A serine in the first turn of a helix, with lysines and an arginine around it, lay at the centre of the site on the target, a DUF3168 domain-containing protein. The binder was a helical minibinder of 94 residues. All structures and binding effects described here were computed, and none was measured.

Target sequence: MIDVENEVFDITSNKVREQYPKVYMTGEYVKSPPSFPCVSILEVDNQIYRNTRTSGSIENHSQVLYEVNVYSNRKTGKKSEAKNILSIIDKEMEKLGFTRVMASPVPNEQDATIYRMVARYRAVVSKEKVIYRR

Starting binder sequence: SLSARERRLAREFERLFEEFFETVGPRAADPDPEVQAKVEEAMDLNDRISDAFEAAERVIENGEPLSQVMTPEKLRELERMKRRFERLIEELAQ

Predicted complex (target, then binder):
Amino acid sequence: MIDVENEVFDITSNKVREQYPKVYMTGEYVKSPPSFPCVSILEVDNQIYRNTRTSGSIENHSQVLYEVNVYSNRKTGKKSEAKNILSIIDKEMEKLGFTRVMASPVPNEQDATIYRMVARYRAVVSKEKVIYRR
Amino acid sequence: SLSARERRLAREFERLFEEFFETVGPRAADPDPEVQAKVEEAMDLNDRISDAFEAAERVIENGEPLSQVMTPEKLRELERMKRRFERLIEELAQ
């Protein structure tokens, strides 16, 4: 992995835009989607696992957790739109070595016409590659 | 809990949902209004079917009678919607 955060965003956004060219994609927290469909893809945890090994080497790994939110406000098919967009992201995250650890609809209390799905993905990445690319 | 018939119907829709995503994906940006009308209808059916099974799950979780939401009339409606969904997927796959 060269730069996990940029690679995750670039690959997923490119794939989503192939089918949804007007999607609003961001790597930042979204309080209120500025347009629809909207995707937020955000690194929410990055814990360094320090392996105190062993034959004189220290193994450094990061567990990274990503949270993806998909918002749709279509009059018809908003569940299908959100689920389809998440399916695209799911496939790309799997190719990148992530495992999905949850996916669920979440009520949007601000506006009940908005359908929101959240998913979380976890992977282990080499710290040396991340540092090298930064 | 769901009957054997209801479980079979749910599994059939799960398979159709996967086929829908594979078929609709390439067509989602197709500018042909006739294609987009079929995409819209398929997405609506998918949502309505999902709503019906989610409602059944909530009724079961709340300890309420499943017959409140899964009447024979509702099951016949779901079967009709399944056949229309299958036709739309077939047409979009052409």

In the starting model that serine, Ser80, was surrounded by the binder's Phe20, Met43, Asn46 and Asp47. Binder Phe21 lay farther along the same target helix, while binder Glu40 paired with target Arg74, and binder Asp51 and Glu54 with target Lys79. Each variant was made from the best design so far and compared with it.

Phe17Glu+Ala29Ser+Met43Phe raised predicted affinity. On binder helix 1, Phe17 had lacked a stable partner, whereas Glu17 formed a salt bridge with target Lys83. In the following loop, Ser29 lost the alanine's faint contact with target Glu18 and Gln19. On helix 2, Phe43 rested against target Arg74, Ser80 and Glu81, without the methionine's Gly77 contact or backbone hydrogen bond to Ser80. The new charge pair and the broad, rigid ring may both have helped, but their effects were not separated. All three edits were carried forward.

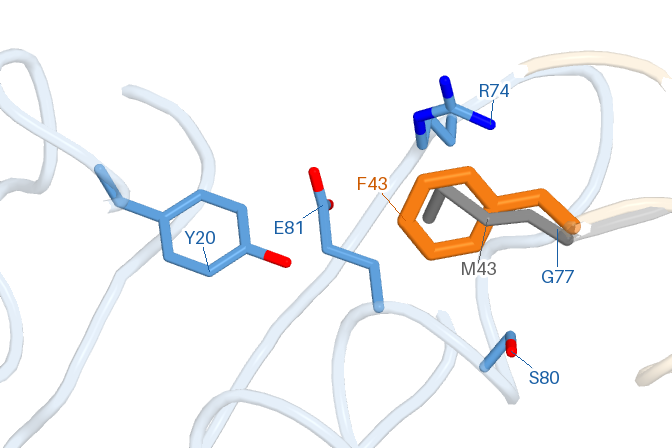
Met43Phe, with the old side chain in gray, the new one in orange, and target Tyr20, Arg74, Gly77, Ser80 and Glu81 in blue. Each close-up shows one of several predicted models, with close polar atoms joined by dashes; only those that persist from model to model count as bonds in the text.

With Glu17Ser+Glu40Arg, predicted affinity fell sharply, and the binder could not be placed reliably. Glu17 had paired with target Lys83, and Glu40 had paired with target Arg74 while hydrogen bonding to Thr76. Removing both acids and putting a positive charge opposite Arg74 probably spoiled the match to this basic surface.

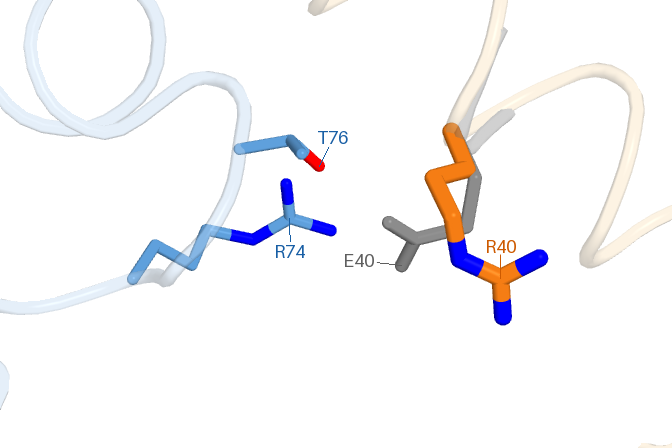
Glu40Arg beside target Arg74 and Thr76, with the variant laid onto the earlier design's pose.

Phe20Thr+Val24Tyr+Asp47Lys was predicted to be strongly deleterious. No dependable complex emerged. In the best design so far, helix 1 residue Phe20 had no persistent target contact, and Val24 only grazed target Gln19 and Asn84. Asp47, however, hydrogen bonded to the target backbone from Gly77 through Ser80. A helix's first turn exposes amide groups that suit a carboxylate, so the lysine was a likely cause, though the other edits could have contributed.

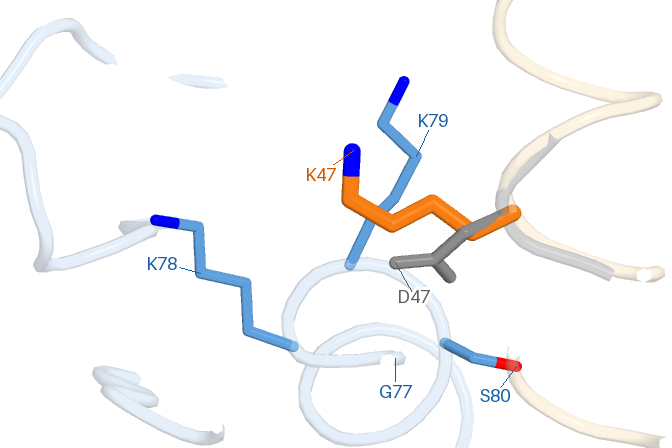
Asp47Lys overlaid on the earlier pose, near target Gly77, Lys78, Lys79 and Ser80.

Predicted affinity decreased with Phe21Arg+Glu54Lys, and the binder settled in a different pose. Phe21 had lain against target Lys83 and Asn84, but Arg21 merely brushed Ser87. On helix 2, Glu54 had paired with target Lys79, whereas Lys54 ended up near the similarly charged target Arg100. Lost packing and added positive charge were both plausible reasons.

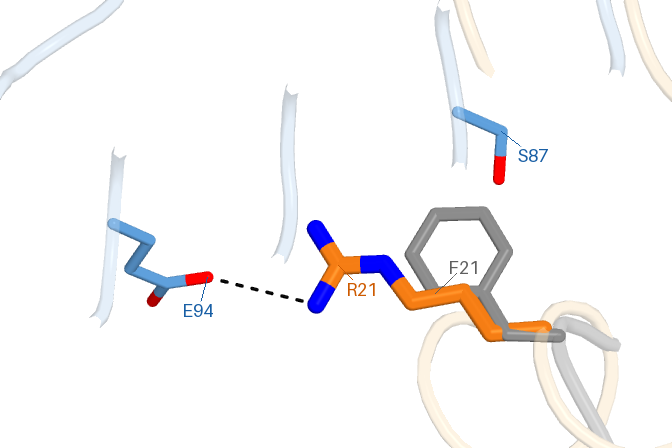
Phe21Arg near target Ser87 and Glu94, with the old binder laid onto the new pose.

Asn46Leu was predicted to weaken binding. The leucine, in the middle of helix 2, still touched target Ser80 but could not make the asparagine's hydrogen bond to it. Binder Glu17 and Phe21 also lost target Lys83, and binder Phe43 lost Ser80. A new backbone hydrogen bond between binder Glu40 and target Thr76, and a salt bridge from binder Glu54 to Lys83, apparently did not compensate. The asparagine seemed to help seat the surrounding interface.

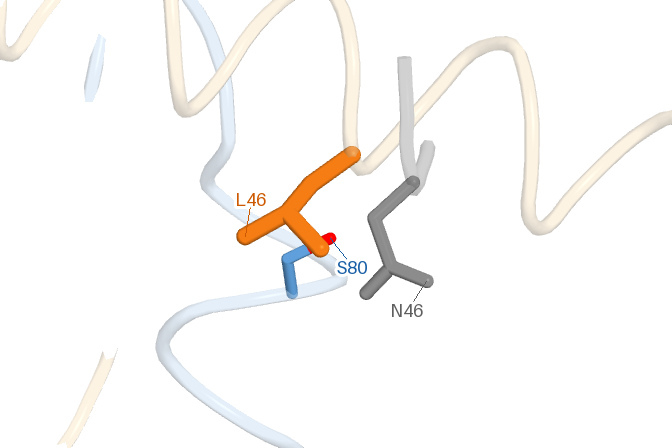
Asn46Leu next to target Ser80.

Phe21Met lowered predicted affinity. Methionine met the same target residues as phenylalanine, Lys83 and Asn84, so the contacts alone did not explain the loss. A flat ring may cover this stretch of helix better than a flexible chain, and it gives up less freedom on binding.

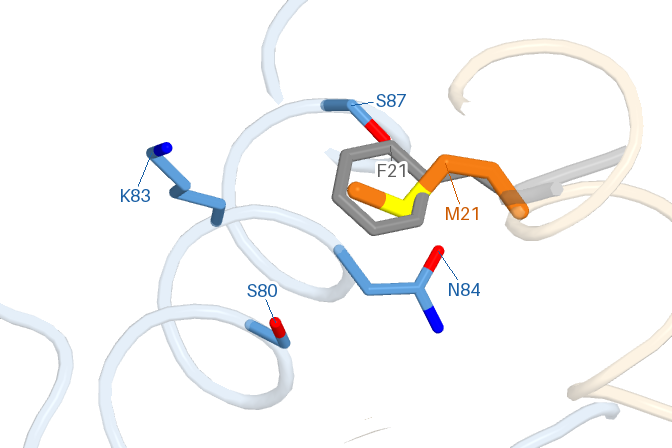
Phe21Met facing target Ser80, Lys83, Asn84 and Ser87.

For Asp47Gln+Glu54Arg, the fall in predicted affinity was large, and the binding mode became uncertain. Glutamine is longer than the aspartate that had fitted against the target backbone at Gly77 to Ser80, and it lacks the charge. Arg54 replaced the acid paired with target Lys79 with a like charge. Together the edits probably made helix 2 a poor partner for the start of the target helix.

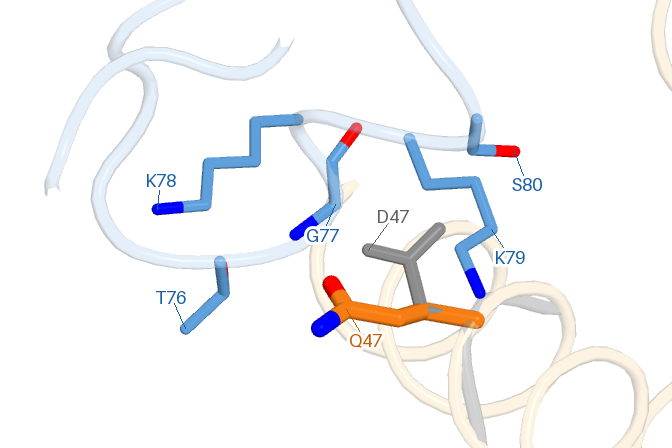
Asp47Gln superimposed on the earlier pose, with target residues Thr76 through Ser80.

Phe21Thr on its own was predicted to weaken binding greatly, leaving no trustworthy pose. Short, branched threonine probably could not reach across target Lys83 and Asn84 as the ring had, and it is also less favorable in a helix. The milder loss with methionine fitted a need for nonpolar bulk here.

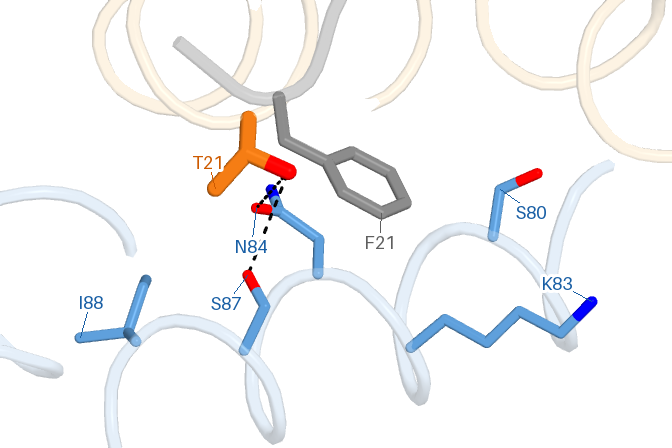
Phe21Thr with target Ser80, Lys83, Asn84, Ser87 and Ile88.

Predicted affinity dropped steeply with Phe43Asp+Asn46Arg+Asp47Leu. The binder had no well-defined placement, so only the former contacts could be read. The edits removed the ring beside target Arg74 and Glu81, the amide bonded to target Ser80, and the carboxylate at the target helix's first turn. Any of these losses could have mattered.

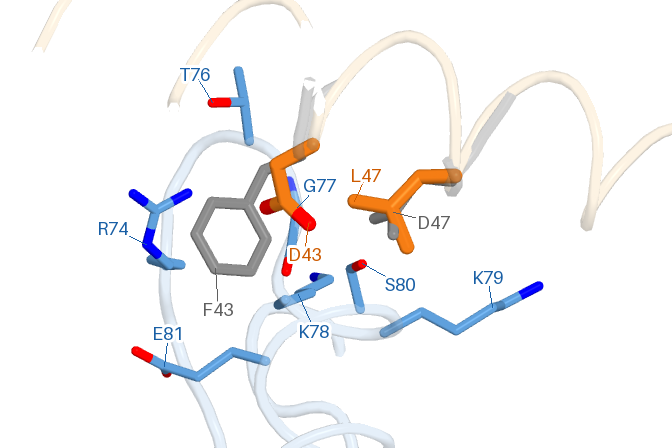
Phe43Asp and Asp47Leu laid onto the earlier pose, near target Arg74 and Thr76 through Glu81.

Asn46Gln was predicted to be highly deleterious, and no reliable complex was obtained. Glutamine retains the amide with which Asn46 had bonded to target Ser80, but carries it one methylene farther out. Since leucine, closer to asparagine in length, had cost less, reach may matter here even more than polarity.

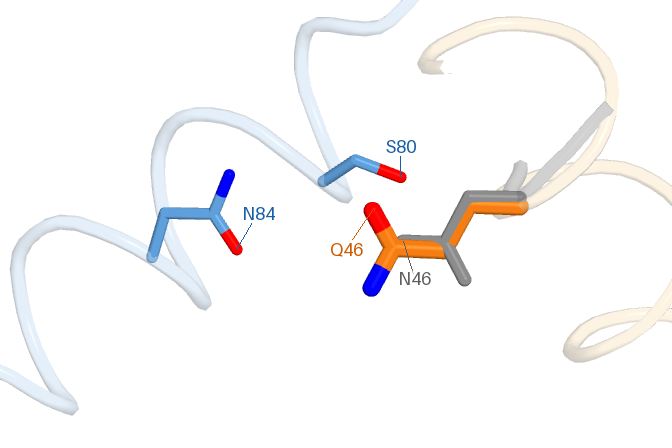
Asn46Gln beside target Ser80 and Asn84.

Phe20Lys+Glu54Tyr greatly decreased predicted affinity and left the pose unresolved. Tyr54 removed the charge that had paired with target Lys79. Binder Phe20 had no lasting target contact in the best design so far, although it had touched Ser80 at the start. A lysine there might have disturbed packing between the binder's helices, but this variant alone could not assign the loss.

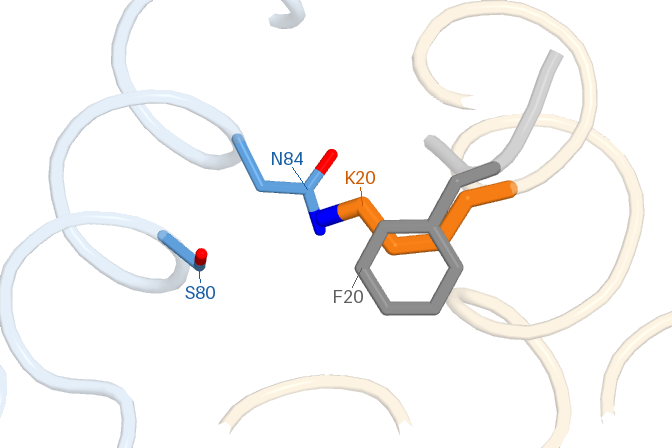
Phe20Lys near target Ser80 and Asn84.

Phe21Gln+Asn46Gln+Ile60Arg was predicted to weaken binding severely. No convincing arrangement of the two chains remained. The variant gave up the ring against target Lys83 and Asn84 and lengthened the amide facing Ser80, while Ile60, late in helix 2, had no regular target partner. Asn46Gln had been very costly alone, so little could be inferred about the other edits.

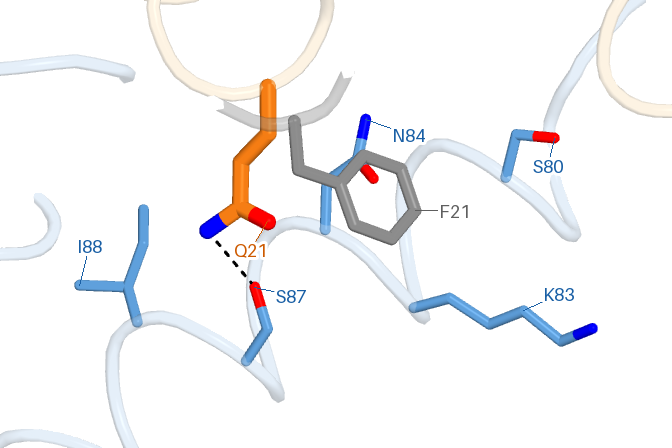
Phe21Gln opposite target Ser80, Lys83, Asn84, Ser87 and Ile88.

With Val24Gln+Glu40Gln+Phe43Tyr, predicted affinity fell far below that of the best design so far, and the pose was uncertain. Gln40 neutralized the partner of target Arg74, Tyr43 added a hydroxyl to the ring lying against Arg74, Ser80 and Glu81, and Gln24 replaced a valine that had skimmed target Gln19 and Asn84. A lost salt bridge or a poorly accommodated polar group could have been responsible.

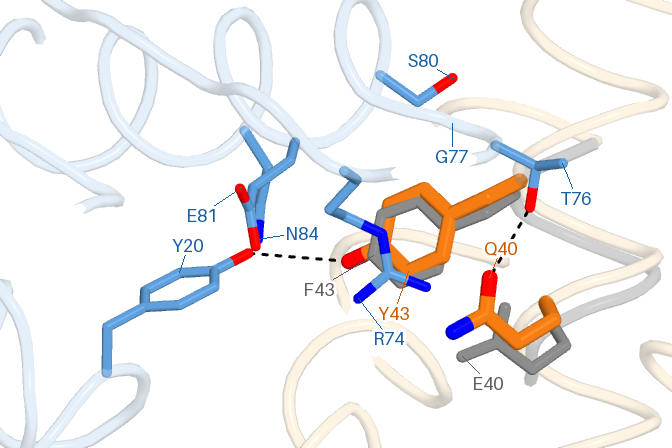
Phe43Tyr and Glu40Gln among target residues including Arg74, Thr76, Ser80 and Glu81.

Glu54Tyr alone was predicted to be roughly neutral and was not kept. The salt bridge to target Lys79 disappeared and the tyrosine found no stable partner, while binder Asp47 gained a backbone hydrogen bond to target Ser80. That salt bridge therefore appeared dispensable. This suggested that Phe20Lys, alone or through the combination, had caused the large loss in Phe20Lys+Glu54Tyr.

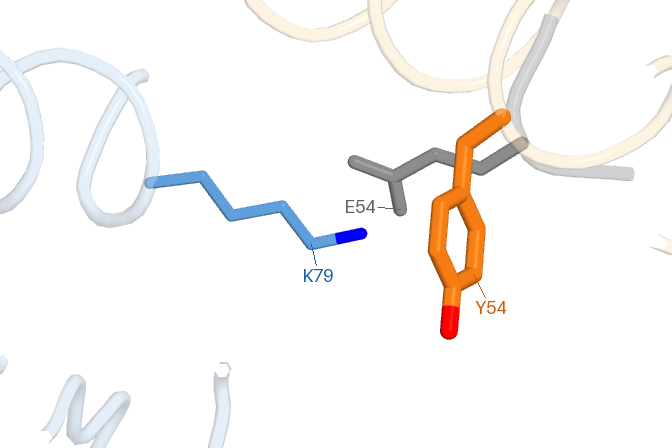
Glu54Tyr and target Lys79.

Glu22Tyr+Glu40Trp+Phe43Asn brought a large decrease in predicted affinity, with no credible docking. Glu22 on helix 1 had formed a salt bridge with target Lys91, and Glu40 another with target Arg74. Bulky aromatics replaced both acids, while a small polar residue replaced the ring beside target Ser80. Charge pairing and packing probably suffered together.

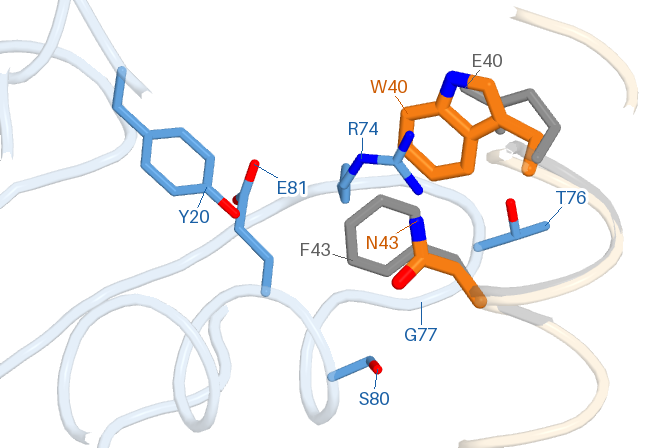
Phe43Asn and Glu40Trp overlaid on the earlier pose, with target residues including Arg74, Thr76, Ser80 and Glu81.

Predicted affinity fell sharply with Asp47Ser, and the binder lost its defined position. Serine can hydrogen bond, but its short, neutral side chain presumably could not engage the target backbone from Gly77 to Ser80 as the carboxylate had. This single edit supported what the combinations with lysine, glutamine and leucine at this position had only suggested.

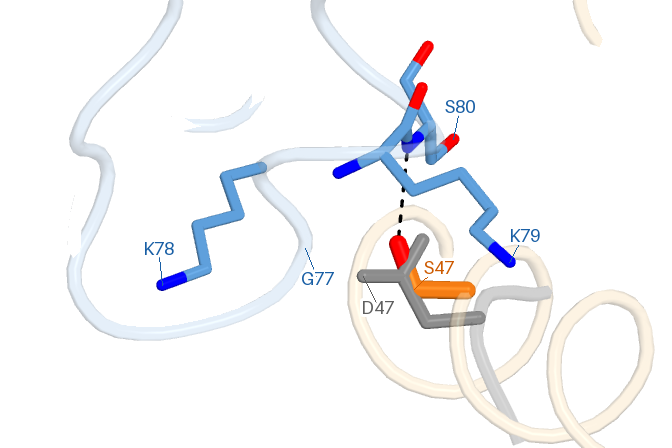
Asp47Ser at target Gly77, Lys78, Lys79 and Ser80.

Glu40Asp+Glu54Asp was predicted to strengthen binding. Both shorter acids kept their salt bridges, Asp40 with target Arg74 and Asp54 with target Lys79. The hydrogen bond from position 40 to target Thr76 was lost, and binder Asp47 gained a backbone hydrogen bond to target Ser80. Less flexible side chains may have held the same charge pairs at lower cost, though neither edit was tested alone. Both were carried forward.

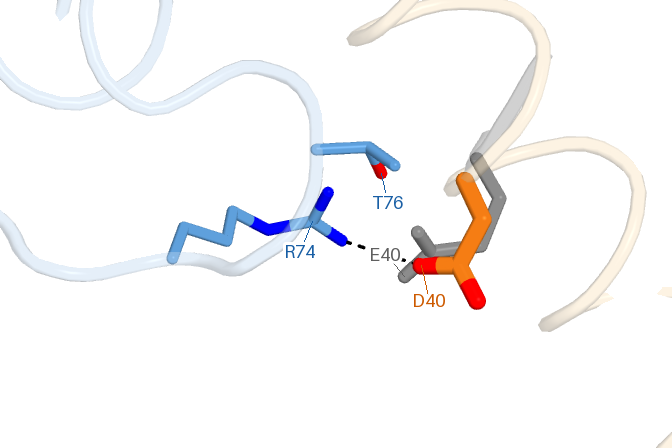
Glu40Asp beside target Arg74 and Thr76.

Phe85Leu increased predicted affinity and was retained. This position lay on binder helix 3, where neither side chain made sustained contact with the target. Elsewhere, binder Ser50 gained a hydrogen bond to target Lys79. The smaller residue may have adjusted how the binder's helices packed, but no direct contact explained the gain.

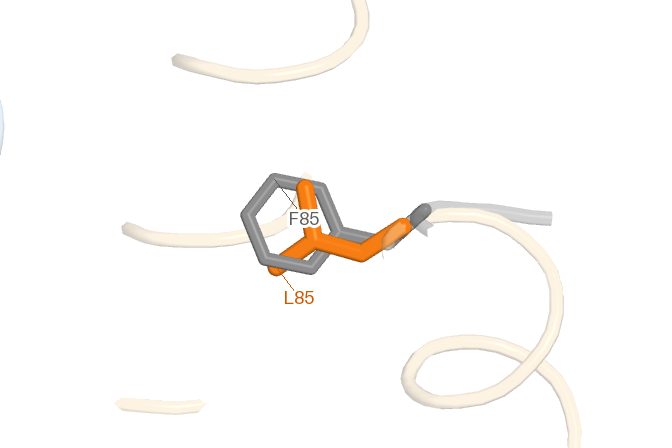
Phe85Leu, with no target residue close enough to be drawn.

Gly25Ala+Gln36Arg+Phe43Ile was predicted to be strongly deleterious, and the complex could not be modelled with confidence. Gly25 had lightly touched target Gln19 and Asn84, and Gln36 had just reached target Arg74, so a methyl group might have crowded the first spot and a positive charge been repelled at the second. Isoleucine also lacked the flat face that Phe43 had presented to target Arg74, Gly77, Ser80 and Glu81. These possibilities were not separated.

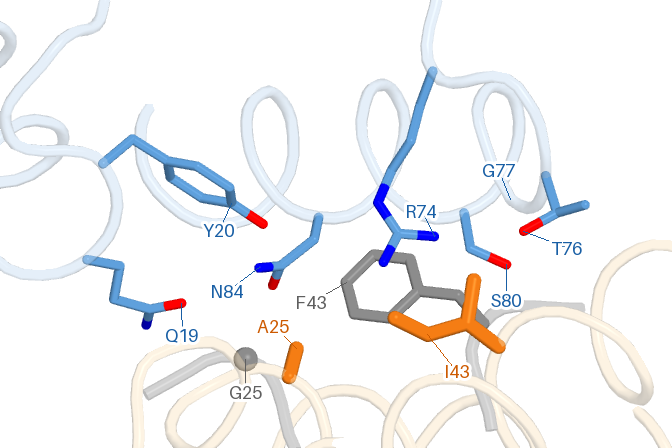
Phe43Ile and Gly25Ala with target residues including Gln19, Arg74, Gly77, Ser80 and Asn84.

The best design overall was Phe17Glu+Ala29Ser+Glu40Asp+Met43Phe+Glu54Asp+Phe85Leu. Its predicted affinity was far above that of the start, and its interface was modelled with confidence.

Final binder sequence: SLSARERRLAREFERLEEEFFETVGPRASDPDPEVQAKVDEAFDLNDRISDAFDAAERVIENGEPLSQVMTPEKLRELERMKRRLERLIEELAQ

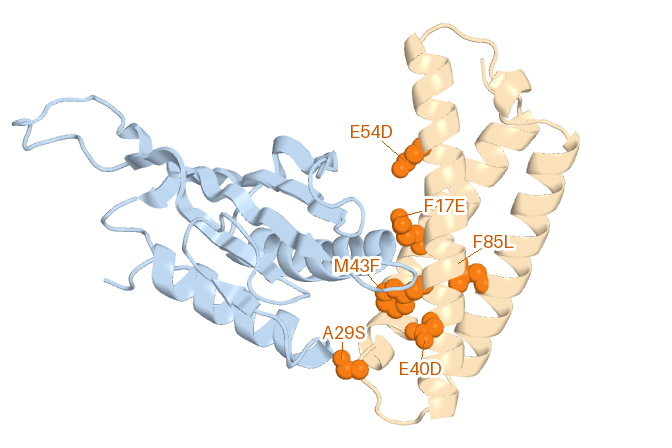
The whole final complex, with the target in pale blue, the binder in pale orange and the side chains that differ from the start as orange spheres.

The predictions favored a binder that fitted closely around target Ser80 and the start of its helix. Single edits gave the clearest support to three binder residues: Asp47, a short carboxylate facing exposed backbone amides; Asn46, a short amide bonded to the serine; and Phe21, an aromatic ring along target Lys83, Asn84 and Ser87. Binder Phe43 and Phe20 completed the packing around Ser80, although the evidence for them came from combined edits. At the edge of the final interface, binder Pro26, Ala28 and Ser29 met target Gln19, Tyr20 and Pro21.

Around that centre, the predictions favored acids on the binder opposite the target's basic residues: Glu17 for Lys83, Asp40 for Arg74, and Asp51 and Asp54 for Lys79. Aspartates at binder positions 40 and 54 were preferred as a pair to glutamates, though position 54 also tolerated tyrosine, and leucine was preferred to phenylalanine at position 85, away from the interface. The predictions disfavored replacing Asp47, lengthening Asn46 or making it nonpolar, and giving up the interface phenylalanines, as well as every combination that added positive charge facing this already basic site.